The target was DNA-directed RNA polymerase subunit Rpo7 from Thermoprotei.

Target sequence: MYKIIKAKGVVRIPPEFFGKPLEEVALNVLREEYQEKVIKDIGLILSVYDVNVNEEGLILMGDGATYHEAEFNLLVYTPVLQELVEGIVVQVTNTGLFVNIGPIDGFVHISQVMDDQMRYDNIRGMLVGEKSKKVIQKGDFVRARVNSIGAYTSGKMMRIGLTMRQPYLGKLEWLKEEVSQNKS

Starting minibinder sequence: MEREIIKSLRDMSKIALLKIILFIETSGAINKKLFYLLVRFMSFREGVTTEEVLEELEEEKKK

Predicted structure:
């Protein structure tokens, strides 16, 4: 889930930047602190933008920097259980599929691909349904549901489990065929 | 840090989403990677091509 969070915090402006516009420096400091970081209870920070900084700062003894209250927006990605996601298959293995769902990848276990017995064809780099003869490979577009989220803390990568073995999930090509046949 | 969730990008109107993508792009610190992630997200949400999303972004930018 992509979200926007309005946040308040304190920005430390180092003395070497005192000659620069305050909001420009504050934005860079906040981006260094948060951007592309995984934060507990928030998720992956994709962007920091729209910074408003209190011009009145505080000086702490022994530091020499100024400390300012700031408001800013965070664009975040937060995985949510049971969320529907769409993605692209980026890797096929004998145990399942790696699917890029946006800023992160998820994994579809081979048993979760579809209601069929799946076989790995390592020569062609695909999974093949034994009964259906349907195939899925790198570059295929899929719809899936988040069925597990690995525990994560600040600075660690998120682990996302996906399923395509539910109604209206799977390779998008298969879903189109299902509607047009009107016989399943 | 104090925080308030403002909006999910999934639940936004199409126009609001276009404006946010453009605002983030023009903010001066978005890289090409993030921009194309948001274009791809919108492409999936709207059921259109990434080229169609780029055209709509250009149309919105003219306003």
């Amino acid at each position: 889930m992509y979200k926007i969070i309005k946040a308040k915090g304190v920005v430390r402006i180092p003395p070497e930047f005192f000659g620069k516009p305050l909001e420009e420096v504050a934005l860079n400091v906040l981006r260094e602190e948060y951007q592309e970081k995984v934060i507990k209870d928030i998720g992956l920070i994709l962007s920091v933008y729209d910074v408003n900084v209190n011009e009145e700062g505080l000086i702490l003894m022994g530091d020499g920097a100024t400390y300012h209250e700031a408001e800013f927006n965070l664009l975040v990605y937060t995985p949510v259980l049971q969320e529907l996601v769409e993605g692209i298959v980026v890797q096929v293995t004998n145990t399942g599929l790696f699917v890029n769902i946006g800023p992160i990848d998820g994994f579809v276990h081979i048993s979760q691909v579809m209601d069929d017995q799946m076989r790995y064809d390592n020569i062609r780099g695909m999974l093949v349904g034994e009964k259906s003869k349907k195939v899925i490979q790198k570059g295929d577009f899929v719809r899936a549901r988040v069925n597990s989220i690995g525990a994560y803390t600040s600075g660690k990568m998120m682990r996302i489990g996906l399923t395509m073995r539910q109604p209206y999930l799977g390779k998008l090509e298969w879903l189109k065929e299902e509607v047009s046949q009107n016989k399943s | 840090m104090e925080r308030e969730i403002i909006k999910s990008l999934r639940d936004m109107s199409k126009i609001a989403l276009l404006k946010i993508i453009l605002f983030i792009e023009t903010s001066g610190a978005i890289n090409k990677k993030l921009f194309y992630l948001l274009v791809r997200f919108m492409s999936f949400r709207e059921g259109v091509t990434t080229e169609e999303v780029l055209e709509e972004l250009e149309e919105e930018k003219k306003k």

All complexes were modelled, and the binding outcomes drawn from them are predictions, not measurements.

After F41→V, the binder showed a predicted loss in affinity relative to the starting design, the first incumbent. Binder F41, in helix 2, had rested against target Y2. With valine the complex could not be modelled reliably, perhaps because the short side chain could not reach that ring.

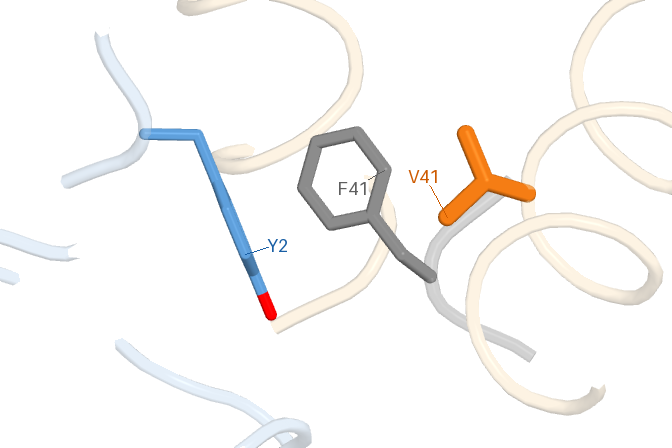
F41→V beside target Y2, with the old side chain in gray, the new one in orange and target residues in blue. Throughout, dashed lines are the polar contacts of just the one model drawn; a bond that most other predictions lack is treated as absent in the text.

With L9→V, the binder likely ranked below the incumbent. Binder L9, in the loop after the strand, had made a backbone hydrogen bond to target Y2 and nestled among Y2, K3, I4 and L75. The variant found no convincing placement, suggesting that a shorter, β-branched residue filled this site poorly.

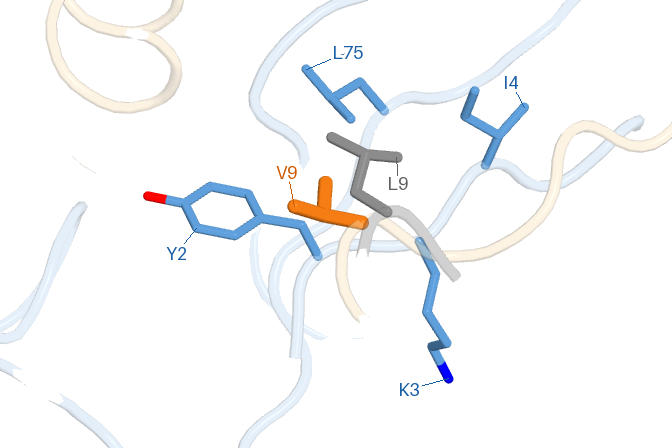
L9→V overlaid on the incumbent's pose, with target Y2, K3, I4 and L75.

The double mutant I6→E, L9→F was a weaker binder in the prediction. Binder I6, in the strand, had touched target I4 and K6, and L9 had also leaned on I4. No dependable pose emerged, and the effects of the two mutations could not be separated here.

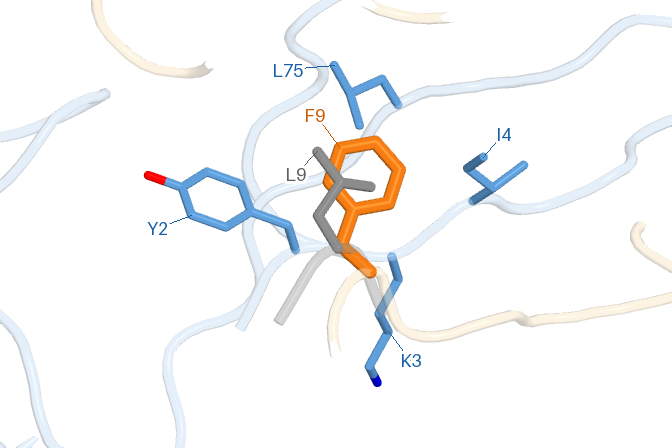
L9→F among target Y2, K3, I4 and L75.

Introducing A29→E decreased the binder's predicted affinity. This loop alanine had only grazed target R31 and Q35, and the variant's position on the target was uncertain. Such marginal contacts did not explain the loss.

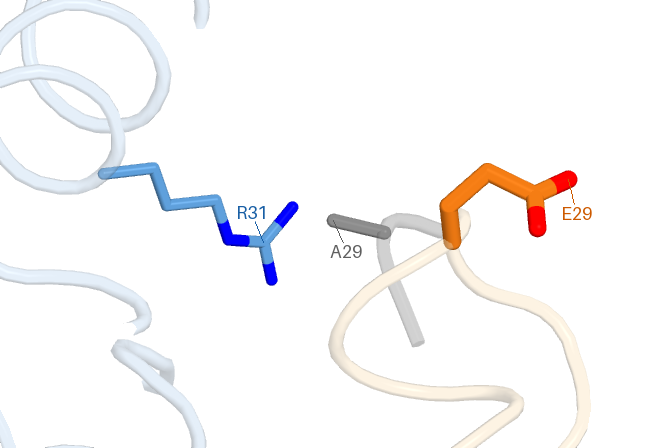
A29→E overlaid on the incumbent's pose, near target R31.

The M1→W, F41→I variant was dropped, being predicted to bind worse. Binder M1 had sat among target A7, Y34, F72 and L74, and binder F41 against target Y2. Tryptophan may have crowded the first site, or isoleucine underfilled the second, but there was no reliable model to inspect.

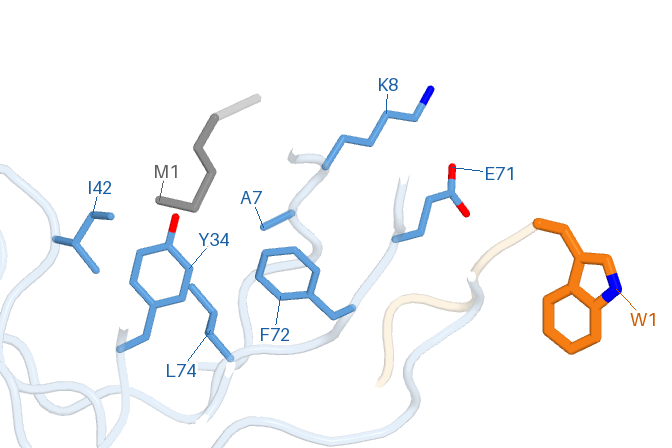
M1→W overlaid on the incumbent's pose, with target A7, Y34, F72 and L74.

Judged against the incumbent, the L34→S variant's predicted hold was looser. Binder L34, in helix 2, had covered target L46 and L75. The variant had no settled pose, and serine was possibly too small to engage this patch.

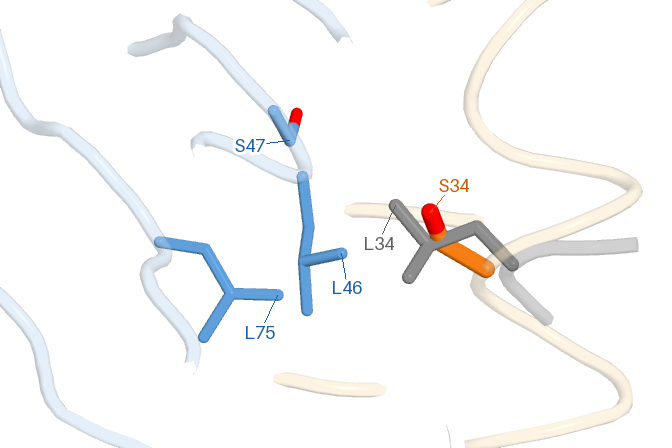
L34→S overlaid on the incumbent's pose, with target L46, S47 and L75.

After I5→S and I6→E, the binder showed a large gain in predicted affinity and became the incumbent. Binder I5 had lain against target I5, whereas S5 made a backbone hydrogen bond to target K6. Binder position 6 gave up its backbone bond to target I4 and its packing against I4 and K6, instead forming a salt bridge with target K3 and touching target I5.

Nearby, binder E4 gained a salt bridge to target K8, though it also approached the like-charged E71. Binder R3, R10 and R40 lost contacts with target D41, E83 and N100, respectively. The more polar strand seemed to pair better with the lysine-rich target strand, although neither mutation was tested alone.

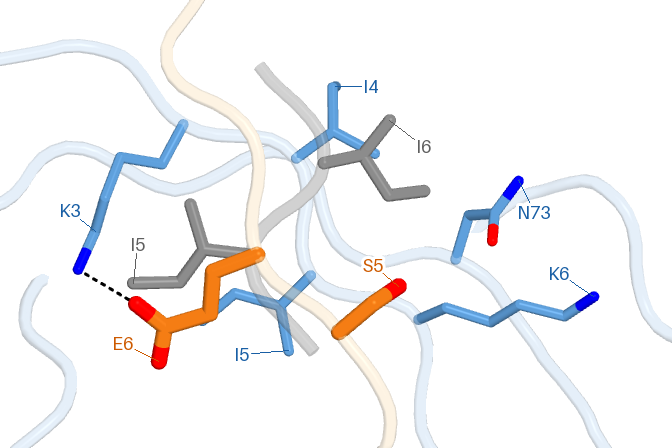
I5→S and I6→E alongside target K3, I4, I5 and K6.

With E4→D and E6→M, the binder likely ranked far below the new incumbent. Methionine removed the charge that had paired with target K3, and aspartate shortened the side chain that had reached target K8. Either could have mattered, and no trustworthy pose remained.

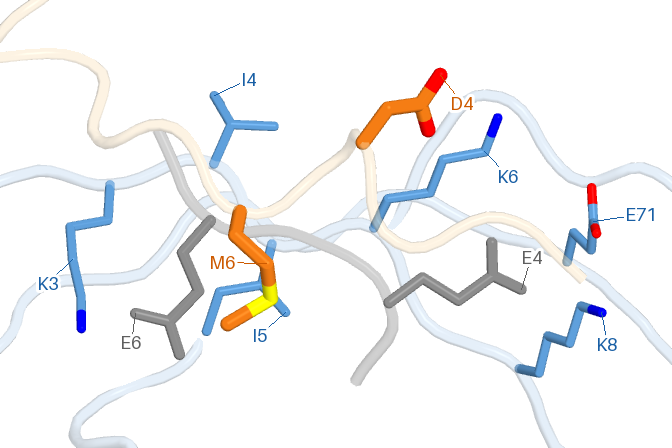
E4→D and E6→M overlaid on the incumbent's pose, with target K3, I5, K6, K8 and E71.

As a variant of the incumbent, E2→K was predicted to be about equally effective and was not kept. Either residue made the same backbone hydrogen bond to target K8, which probably explained the indifference to charge reversal.

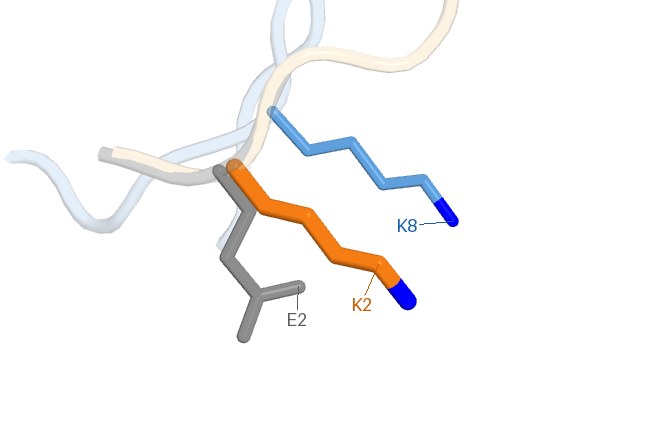
E2→K beside target K8.

Introducing S8→D and L9→V sharply decreased the computed affinity. Binder S8 had touched target M1, while L9 had occupied its site by target Y2 and I4. The variant could not be placed with confidence. Valine had already been unfavorable alone, so the aspartate's share was unclear.

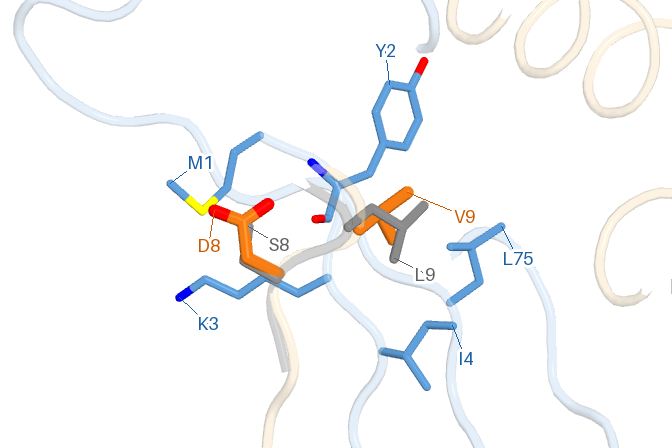
S8→D and L9→V with target M1, Y2, K3, I4 and L75.

The F23→K variant was a keeper, predicted to bind better, and became the incumbent. In helix 1, binder F23 had lain against target Y49 and D50. Lysine kept the tyrosine contact and added a salt bridge to D50, so a charged tip on an aliphatic stem apparently suited this mixed surface.

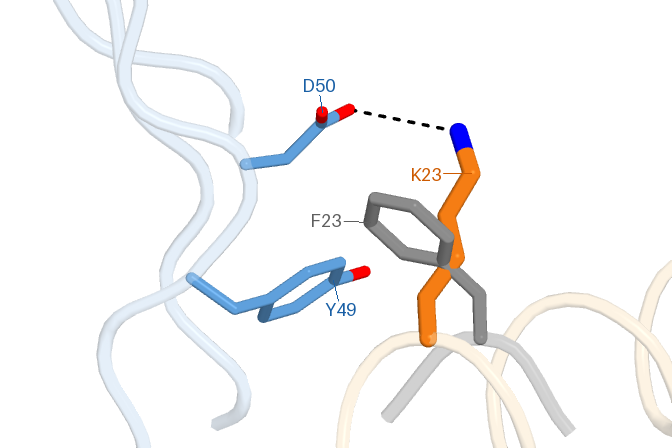
F23→K beside target Y49 and D50.

Against that incumbent, the E6→Y variant's modelled hold was looser. Tyrosine packed against target K3 and I5 but could not keep the salt bridge to K3, and binder S8 and M12 lost touch with target M1 and I4. This single mutation suggested that charge served position 6 better than bulk.

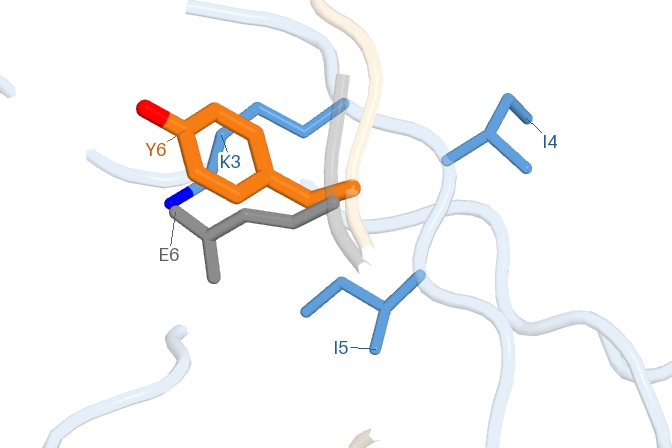
E6→Y with target K3, I4 and I5.

After L34→Q and L37→Q, the binder gained predicted affinity, and both helix 2 mutations were carried forward. Binder L37 had packed against target G102 and P103, while Q37 stayed against G102 and hydrogen-bonded to its backbone. Binder Q34 only brushed target E36 and L46, giving up leucine's packing against L46 and L75. Binder F44 gained contacts with target G87 and F141, while binder L38 lost target L75. Satisfying the target loop's backbone may have helped, but the gain belonged to the pair.

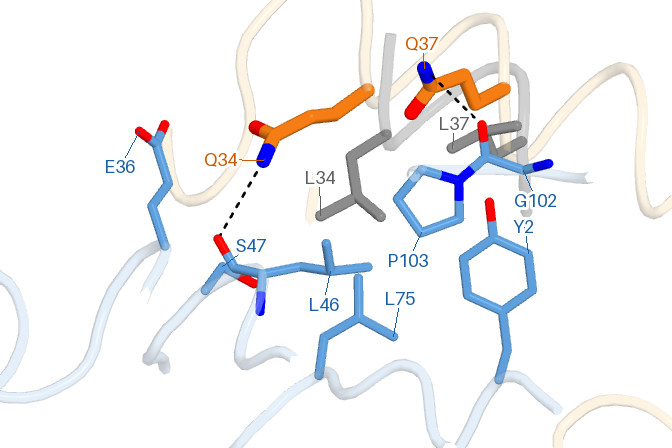
L34→Q and L37→Q with target E36, L46, L75, G102 and P103.

With I24→L, the binder likely ranked above the incumbent, and replaced it. Both isomers reached target Y49 and L75 from helix 1, so the visible differences lay nearby. Binder A29 gained a backbone hydrogen bond to target S47 and contact with Y49, while binder K23 lost its packing but kept its salt bridge. Leucine's shape may have let the adjoining loop settle closer.

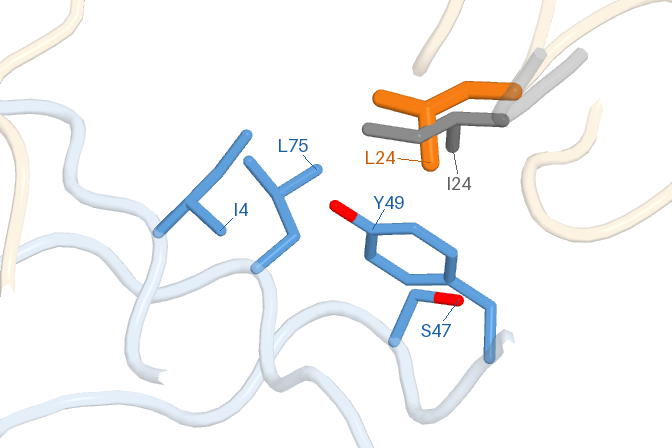
I24→L with target I4, S47, Y49 and L75.

Tried on this incumbent, E2→K gave a binder of about equal predicted strength and was set aside. As before, the backbone bond to target K8 survived the exchange.

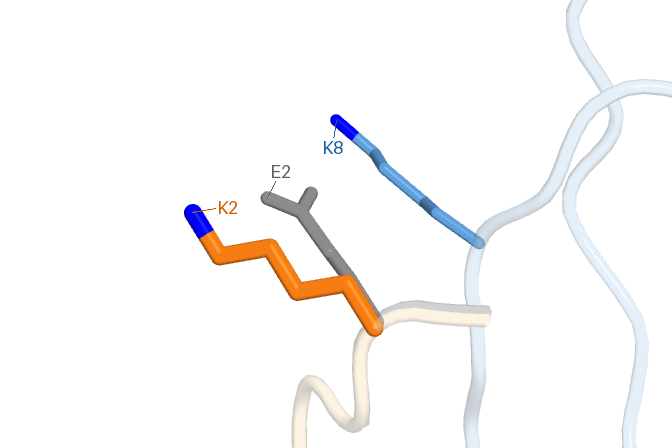
E2→K next to target K8.

Introducing A29→D and Q37→F left predicted affinity essentially unchanged, and the incumbent stood. Binder D29 kept alanine's contacts and added a salt bridge to target R31, but sat near the like-charged target D50. Binder F37 packed against target G102 and P103 without glutamine's hydrogen bond. Gains and costs may have cancelled.

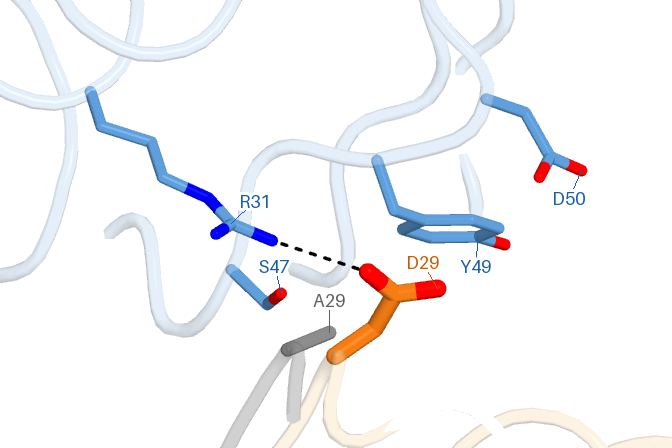
A29→D among target R31, S47, Y49 and D50.

The K7→I, R10→K variant brought no clear predicted gain or loss and was not adopted. Binder I7 preserved the backbone bond to target I4, whereas K10 lost arginine's salt bridge to target E86 and found no lasting partner. Binder F44 shifted from target G87, F141 and L172 to L84 and V85. That salt bridge appeared dispensable.

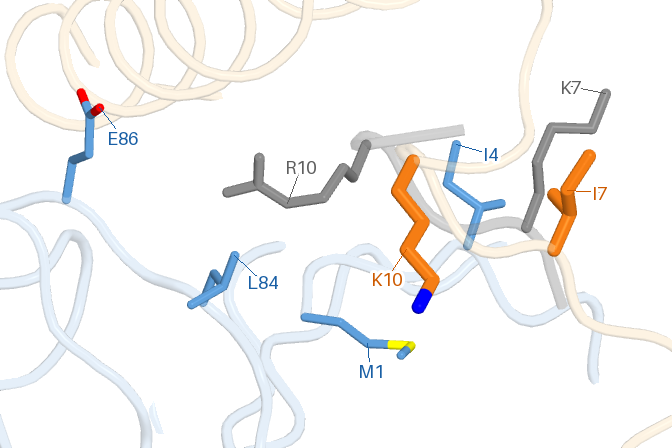
K7→I and R10→K with target M1, I4, L84 and E86.

Judged against the incumbent, the E4→I variant's predicted hold was neither firmer nor looser, so glutamate stayed. Isoleucine kept the backbone bond to target K6 and lay against K6, A7, K8 and E71. Relief of the repulsion with target E71 may have been offset by contacts lost at binder R10 and F44.

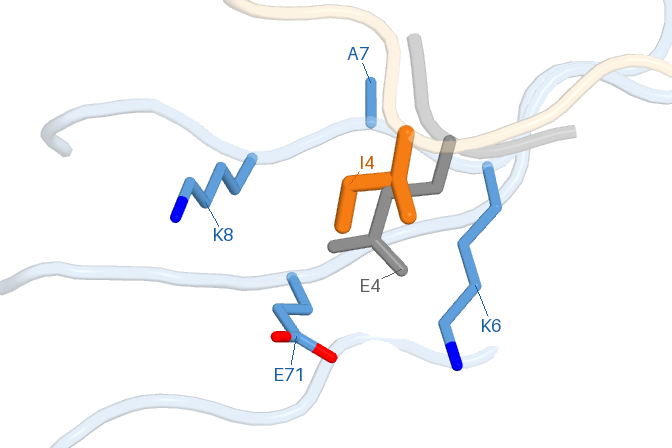
E4→I with target K6, A7, K8 and E71.

The best design overall carried I5→S, I6→E, F23→K, I24→L, L34→Q and L37→Q. It was predicted to bind far better than the start, with a confidently modelled interface.

Final sequence: MERESEKSLRDMSKIALLKIILKLETSGAINKKQFYQLVRFMSFREGVTTEEVLEELEEEKKK

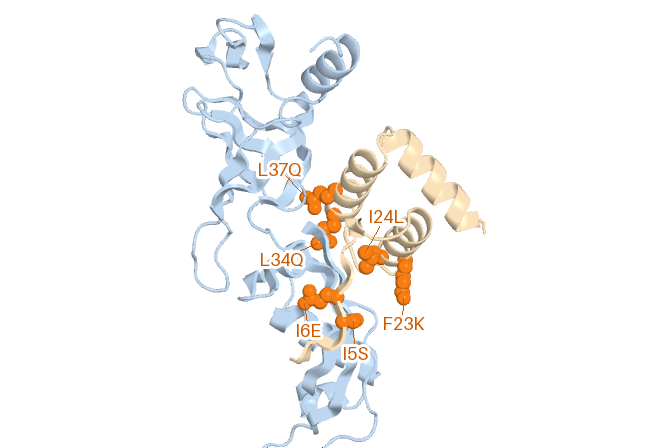
The final complex, with the target in pale blue, the binder in pale orange and side chains that differ from the start as orange spheres.

The predictions favored a binder whose strand paired backbone to backbone with target Y2, I4, K6 and K8, with serine at binder position 5 alongside a glutamate at 6 facing target K3. They favored leucine at 9 and phenylalanine at 41 against target Y2, with binder M1, L38 and F44 supplying further hydrophobic contact. In helix 1 they preferred lysine at 23 for target D50 and leucine at 24 for target Y49 and L75. In helix 2 they preferred the glutamine pair at 34 and 37, which in the final model hydrogen-bonded to the backbone of target L46 and G102.

Binder positions 2, 7 and 10 tolerated the substitutions tried, and position 4 accepted isoleucine. The changes to avoid, by these predictions, were valine at 9 or 41, serine at 34, glutamate at 29 and loss of the negative charge at 6.